Side-chain replacements in an antibody Fv against a J domain-containing protein

Target, a J domain-containing protein from an Aquificota bacterium: MKYSEFIEAVELLGVPPGTSLEGVKEVYRRRVKEGNYRDLAELNRAYRLVVEFCSHYPFGFSKEEFYKAFPEEAVRDGFYNHPLWEGG

Starting Fv, heavy and light variable domains: VH: EVQLVESGGGLVQPGGSLRLSCAASGFTFSDYPMNWVRQAPGKGLEWVSYINRSGDTTYYADSVKGRFTISRDNAKNSLYLQMNSLRAEDTAVYYCARINYVEIDDLIFTILKYWGQGTLVTVSS VL: DIVMTQSPLSLPVTPGEPASISCRSSQSLLSFNGIDLLDWYLQKPGQSPQLLIYLDSNRASGVPDRFSGSGSGTDFTLKISRVEAEDVGVYYCMQSLQGYTFGQGTRLEIK

In silico complex, binder last:
């Protein structure tokens, strides 16, 4: 997959930066169900190219990456470690 | 039971106009894109027009662009085809057809599973 | 534009015998994910079209297993293992890669 193909797929599908894989699936399914496409085969190809990118992305499995995926856990852990304020 | 019933066909002179209707029942009409497909007497099937769920996206075969307008009224469960500047070659049975969704390997495909019985339009001097 | 060509245009068949209908497209119908966007319809006398086979080889609900579809790319075949009287009608292939385009039809008749 070339970068030009990938970025065209992102633009055609209409997924903004920060969209999770589940968000990509949701955008795709919504567009198909609404019928918002010229050719479904083109939309299907764009979706599969974006999913392919996601499937090849090397994760670091770091705490930072975990909290990016689950921001409520970061809030809970920060709230849980808040000693009614550390300066105190 | 899914049902599609076309009406509004008839005899019209060249250059005339006609409006076809397709009444839908047995399913949530507003959830489905719709198509018109026609068949000239003794001839094969020809796709005519497409409309999405909300009605804001439409497509037409080149043979009818600028002359035909597809529309829908989701509150009335009805699909329409306004046909203007009719020509002899527009003579056909007109079918409305509903899209059905099929999912394979996380992709969604569309098929034309449900068709009405058709309404005949005859354009003749 | 994609042109769909069927052969034969007329197919007389003896009941109980197999039948085979060919459909050829001017462009490959194979999608990115390896699925051919080719459907088959039967229009029985006096009836509207009914979906028979979708996406090359999948039988629609209620279609007998004597009907099968095969092929890939530009060449597709519908087979009926044993023709019955109720199978009389016109068979159409249809591509859905770019809009919808039907073949010209194959009339199956009992001889």

The site comprises a target loop, Gly35 to Asp39, and helical residues on either side, from Tyr28 to Glu34 and from Leu40 to Glu52. Numbering is sequential along each chain, and residues marked heavy or light belong to the antibody. All structures and outcomes are computed predictions, with no assay behind them. Each step modifies the best design so far and is compared with it.

Step 1 is light Phe32→His/Leu97→Pro. Phe32 lies against target Arg45, Arg48 and Leu49, while Leu97 grazes target Asp39 and Ala41. The design ranks about the same, so the starting sequence stays. His32 keeps only Arg45, and Pro97 brushes Asp39, suggesting some tolerance for reduced packing here.

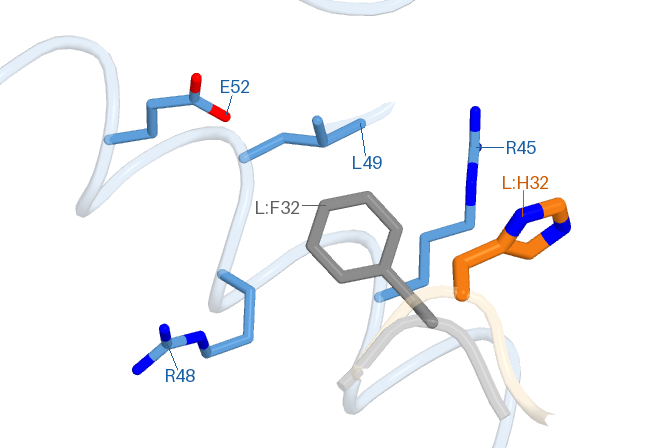
Light Phe32→His beside target Arg45, Arg48, Leu49 and Glu52, with the old side chain gray, the new one orange and target residues blue. Throughout, dashed lines are the polar contacts of just the one model drawn; some don't hold up in repeat predictions, and the text doesn't count them.

Step 2 makes heavy Thr57→Asn/Asp106→Tyr. Both original residues are peripheral, Thr57 near target Gly35 and Asn36, and Asp106 near target Tyr28, Tyr47 and Arg48. The pair ranks worse and is dropped. Asn57 hydrogen-bonds to the Gly35 backbone and Tyr106 meets Tyr47, Arg48 and Val51, but heavy Leu107 loses Arg48. Removing a negative charge near this arginine-rich surface may outweigh the added contacts.

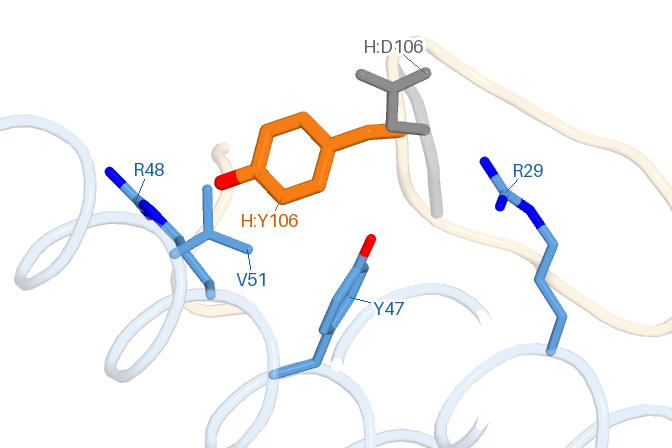
Heavy Asp106→Tyr with target Arg29, Tyr47, Arg48 and Val51.

In step 3, the replacements are heavy Asn52→Arg/Tyr59→Ser. Asn52 rests on target Gly35 and hydrogen-bonds to Asn36; Tyr59 covers target Tyr37 and Arg38 and bonds to the Tyr37 backbone. The result ranks far worse and is discarded. No reliable complex is predicted, possibly because arginine crowds the target loop while serine leaves it uncovered.

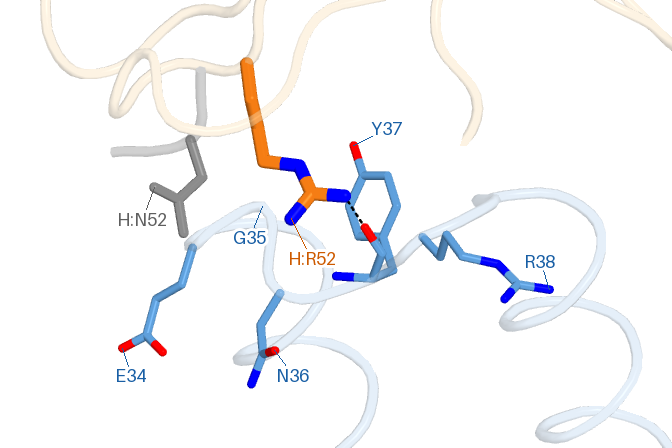
Heavy Asn52→Arg with target Glu34, Gly35, Asn36, Tyr37 and Arg38.

Step 4 combines heavy Leu107→Gly/Ile108→Leu with light Gly99→Tyr. Leu107 contacts target Asn44, Tyr47 and Arg48. Ile108 touches target Tyr28, Arg29 and Val32, and its backbone bonds to Tyr28 and Asn44. The Gly99 backbone bonds to target Asp39. This variant ranks far worse and is rejected. Its placement on the target is uncertain, so lost packing at 107, altered shape at 108 and crowding at 99 all remain possible causes.

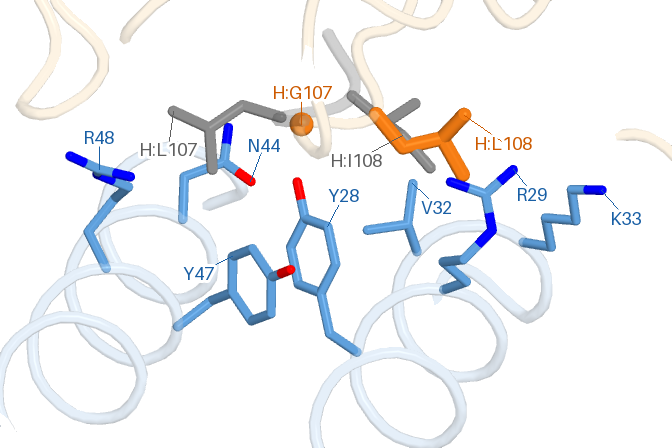
Heavy Leu107→Gly/Ile108→Leu with target Tyr28, Arg29, Val32, Lys33, Asn44, Tyr47 and Arg48.

Step 5 introduces heavy Asp31→Ala/Asn52→Pro, changing a residue that skims target Lys33 and the asparagine that bonds to target Asn36. It ranks worse and is not kept. Ala31 has no stable contact, and Pro52 retains Gly35 without the bond to Asn36. Heavy Trp47 and Tyr50 gain target Arg38, but heavy Arg53 and Ser54 lose their hydrogen bonds to target Glu34, suggesting that proline distorts CDR-H2.

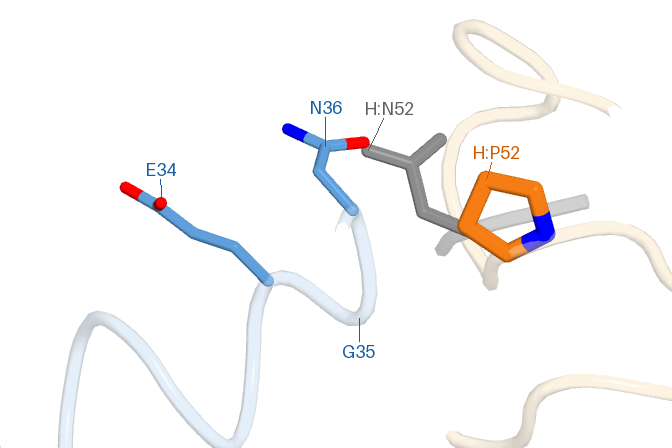
Heavy Asn52→Pro with target Glu34, Gly35 and Asn36.

Step 6 is heavy Tyr50→Ser/Tyr101→Ser. Tyr50 hydrogen-bonds to the backbone of target Gly35, while Tyr101 lies over target Val32 and Lys33 and bonds to the Lys33 backbone. The design ranks far worse and is set aside. The prediction settles on no dependable arrangement; serine is probably too short to replace either ring's reach.

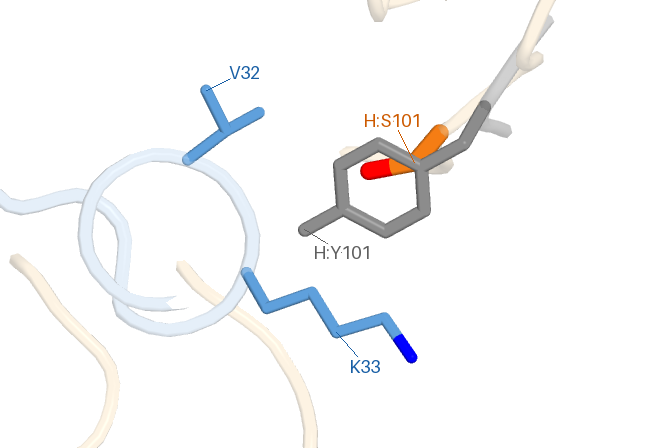
Heavy Tyr101→Ser with target Val32 and Lys33.

Step 7 pairs heavy Leu107→Ile with light Gln98→Lys. Leu107 sits against target Asn44, Tyr47 and Arg48, and Gln98 is at the margin of target Asp39. The pair ranks better and becomes the best design so far. Ile107 keeps Asn44 and Tyr47 but not Arg48, and Lys98 remains marginal. Heavy Tyr59 also loses packing with target Tyr37, and heavy Ile108 with Arg29. The contacts do not explain the gain, although lysine may benefit from the negative charge of Asp39.

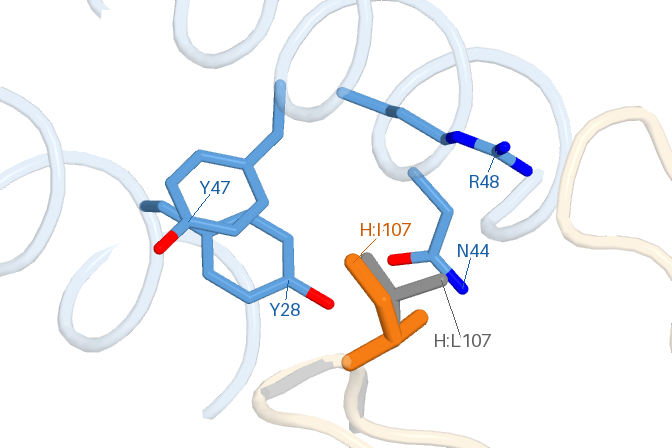
Heavy Leu107→Ile with target Tyr28, Asn44, Tyr47 and Arg48.

Step 8 makes heavy Tyr101→Leu/Phe109→Tyr and light Phe32→Tyr. Tyr101 covers target Val32 and Lys33, Phe109 grazes target Leu40 and Asn44, and Phe32 spans target Arg45, Arg48 and Leu49. The combination ranks better and is carried forward. Leu101 preserves the packing without tyrosine's hydrogen bond, so hydrophobic contact appears sufficient there. Tyr109 and Tyr32 keep their predecessors' contacts, and heavy Tyr59 regains target Tyr37. No single replacement can be credited.

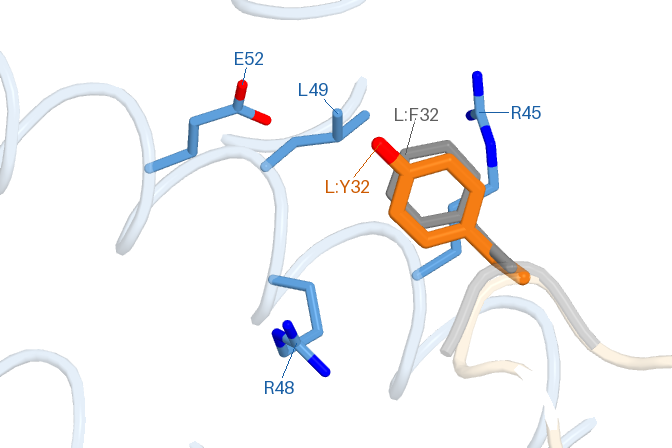
Light Phe32→Tyr with target Arg45, Arg48, Leu49 and Glu52.

In step 9, light Tyr32→Lys/Lys98→His changes the ring over target Arg45, Arg48 and Leu49 and the lysine near target Asp39. The variant ranks worse and is dropped. His98 bonds to Asp39, but light Gly99 loses its own bond to that residue. Lys32 keeps only Arg45. Histidine at 32 had the same reduced contact without an evident penalty, so positive charge beside the arginines is a likelier problem than lost packing alone.

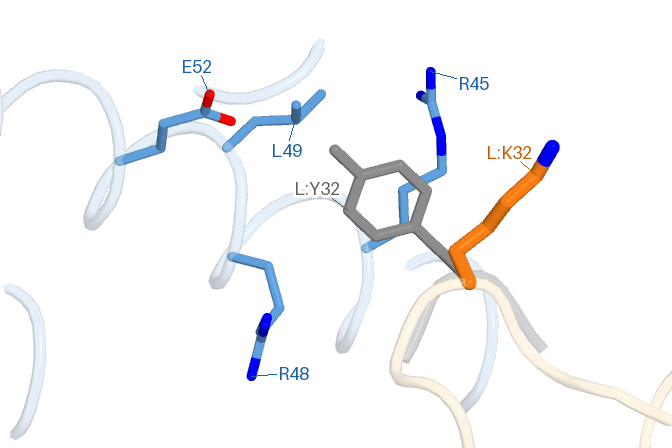
Light Tyr32→Lys with target Arg45, Arg48, Leu49 and Glu52.

Step 10 is light Leu97→Tyr/Lys98→Asn. Both residues lie at the edge of target Asp39, and Leu97 also brushes Ala41. This design ranks worse and is not retained. The new side chains are equally peripheral, while heavy Asn52 loses a hydrogen bond to target Glu34 that is present in the best design so far. Local contacts offer little explanation, though the positive charge near Asp39 is again gone.

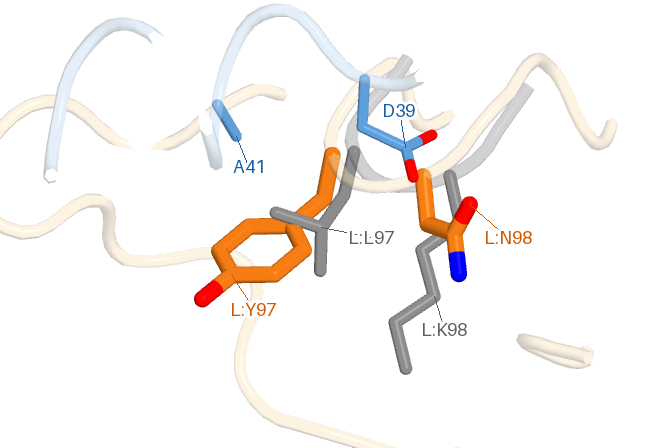
Light Leu97→Tyr/Lys98→Asn with target Asp39 and Ala41.

Step 11 brings heavy Ser54→Arg/Thr57→Asn/Ile107→Phe. At this stage Ser54 bonds to target Glu34 through backbone and side chain, Thr57 bonds to target Asn36, and Ile107 contacts target Asn44, Tyr47 and Arg48. The set ranks worse and is discarded. Phe107 keeps the same partners, and Asn57 bonds to the backbone of target Gly35 and Tyr37. Heavy Arg53 and Arg54 form salt bridges with Glu34, but heavy Asn52 loses its bond there. Long, flexible ion pairs may substitute poorly for the compact hydrogen-bond network.

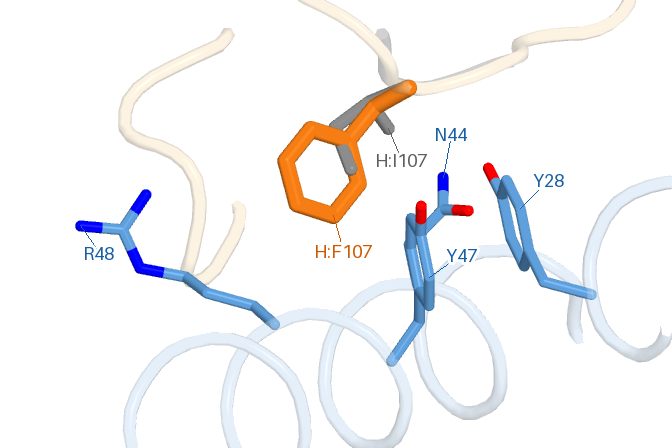
Heavy Ile107→Phe with target Tyr28, Asn44, Tyr47 and Arg48.

Step 12 makes heavy Asp31→Glu/Ile108→Phe. Asp31 skims target Lys33; Ile108 touches target Tyr28 and Val32, with backbone bonds to Tyr28 and Asn44. The result ranks better and is the new best design so far. Phe108 keeps those interactions and extends to target Arg29 and Lys33, although heavy Thr110 loses target Leu40. Glu31 has no lasting contact, so the larger ring's coverage of the helix is the likelier contributor, though it is not tested alone.

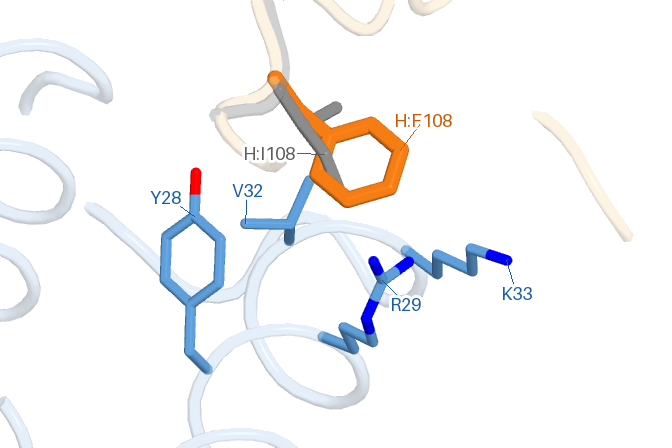
Heavy Ile108→Phe with target Tyr28, Arg29, Val32 and Lys33.

Step 13 joins heavy Asn52→Gly and light Tyr32→Phe. Asn52 rests on target Gly35 and bonds to Glu34 and Asn36. Tyr32 covers target Arg45, Arg48 and Leu49 and now also bonds to Glu52. The pair ranks worse and is rejected. Phe32 preserves the packing but lacks the hydroxyl for Glu52, and Gly52 only grazes Glu34 and Gly35. Heavy Tyr59 gains a bond to the backbone of target Arg38, but heavy Ser54 releases Glu34. Either set of lost hydrogen bonds could account for the decline.

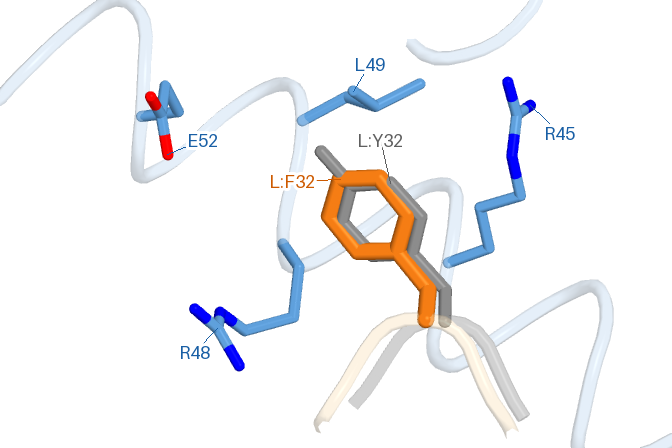
Light Tyr32→Phe with target Arg45, Arg48, Leu49 and Glu52.

Step 14 is heavy Ser54→Gly/Ile107→Arg/Tyr109→His. Ser54 bonds to target Glu34, Ile107 meets target Asn44, Tyr47 and Arg48, and Tyr109 lies lightly against target Leu40 and Asn44. The design ranks far worse and is dropped. His109 stays peripheral, Gly54 loses contact, and Arg107 keeps Tyr47 but places positive charge beside Arg48. Heavy Arg53 loses its backbone bond to Glu34, though heavy Asn52 gains one, and light Asn33 loses a bond to Arg48. Repulsion and a loosened CDR-H2 probably act together.

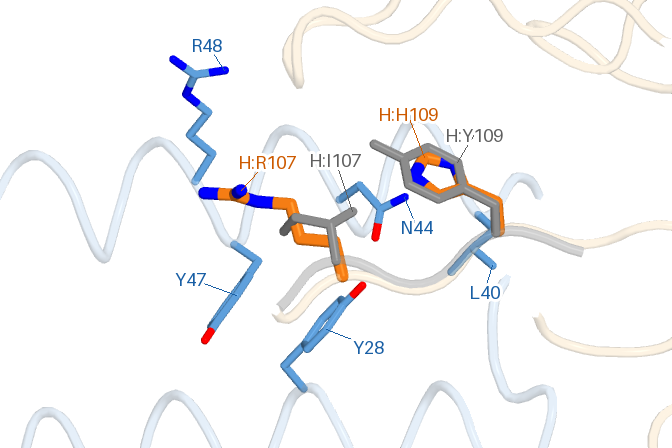
Heavy Ile107→Arg/Tyr109→His with target Tyr28, Leu40, Asn44, Tyr47 and Arg48.

Step 15 introduces heavy Tyr59→Pro/Asp106→Leu. Tyr59 covers target Tyr37 and Arg38, while Asp106 borders target Tyr28, Arg29 and Tyr47. The variant ranks worse and is not kept. Pro59 retains only Arg38, and Leu106 just reaches Tyr28. Contacts shift elsewhere: heavy Tyr50 gains target Tyr37, heavy Ile107 gains Tyr28 and heavy Arg53 bonds to the Lys33 backbone, but heavy Ser54 loses Glu34. Proline may disturb the strand supporting CDR-H2, and the charge at 106 is again missing.

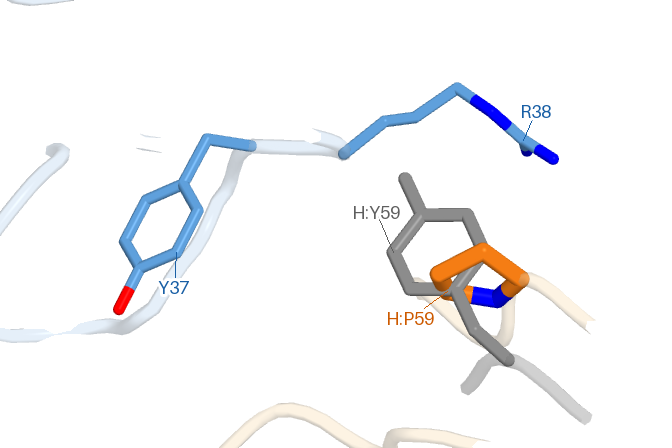
Heavy Tyr59→Pro with target Tyr37 and Arg38.

Step 16 makes heavy Ser54→Asp/Leu101→Gln, changing a hydrogen-bond partner of target Glu34 and the leucine over target Val32 and Lys33. It ranks worse and is discarded. Gln101 touches Val32 and bonds to its backbone but loses Lys33. Asp54 makes no stable contact, plausibly because Glu34 repels it, and the backbone bond from heavy Arg53 to Glu34 gives way to one from heavy Asn52.

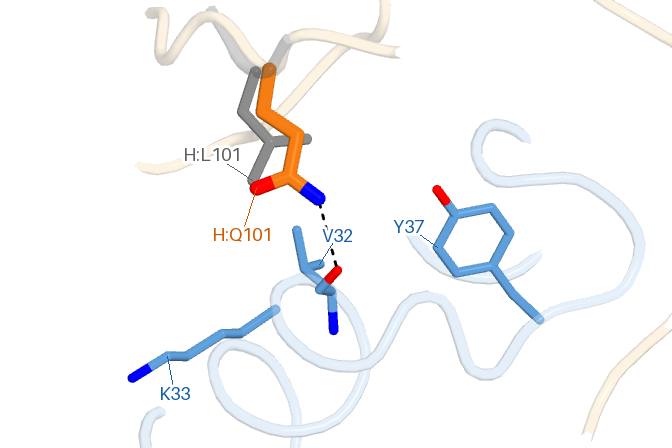
Heavy Leu101→Gln with target Val32, Lys33 and Tyr37.

The best design overall comes from step 12. It carries heavy Asp31→Glu/Tyr101→Leu/Leu107→Ile/Ile108→Phe/Phe109→Tyr and light Phe32→Tyr/Gln98→Lys, ranks far better than the starting design, and has a confidently predicted interface.

Its sequence is: VH: EVQLVESGGGLVQPGGSLRLSCAASGFTFSEYPMNWVRQAPGKGLEWVSYINRSGDTTYYADSVKGRFTISRDNAKNSLYLQMNSLRAEDTAVYYCARINLVEIDDIFYTILKYWGQGTLVTVSS VL: DIVMTQSPLSLPVTPGEPASISCRSSQSLLSYNGIDLLDWYLQKPGQSPQLLIYLDSNRASGVPDRFSGSGSGTDFTLKISRVEAEDVGVYYCMQSLKGYTFGQGTRLEIK

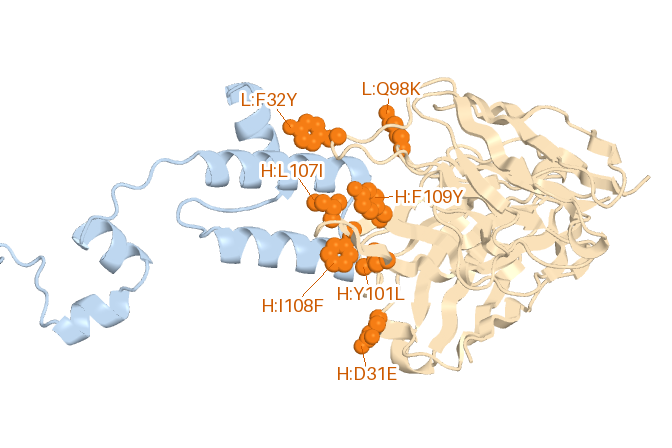
The final complex, with the target pale blue, the antibody pale orange and side chains that differ from the start shown as orange spheres.

Because every step combines replacements, preferences at single positions are inferences. On the target helices, the predictions favor hydrophobic side chains from CDR-H3: leucine at heavy 101 over Val32 and Lys33, isoleucine at heavy 107 against Asn44, Tyr47 and Arg48, and phenylalanine at heavy 108 across Tyr28, Arg29, Val32 and Lys33. Tyrosine at light 32 covers target Arg45, Arg48 and Leu49 while bonding to Glu52, and heavy Glu103 pairs with target Arg29.

From target Glu34 to Asp39, the predictions favor compact hydrogen-bonding residues, heavy Asn52, Ser54 and Thr57, flanked by heavy Tyr50 and Tyr59, with light Lys98 and Gly99 beside Asp39. They disfavor positive charge facing target Arg45 and Arg48, negative charge at heavy 54, loss of heavy Asp106, proline in CDR-H2, and serine or glycine in place of large contact residues. New salt bridges or hydrogen bonds bring no predicted benefit in the designs that disrupt the existing network around target Glu34.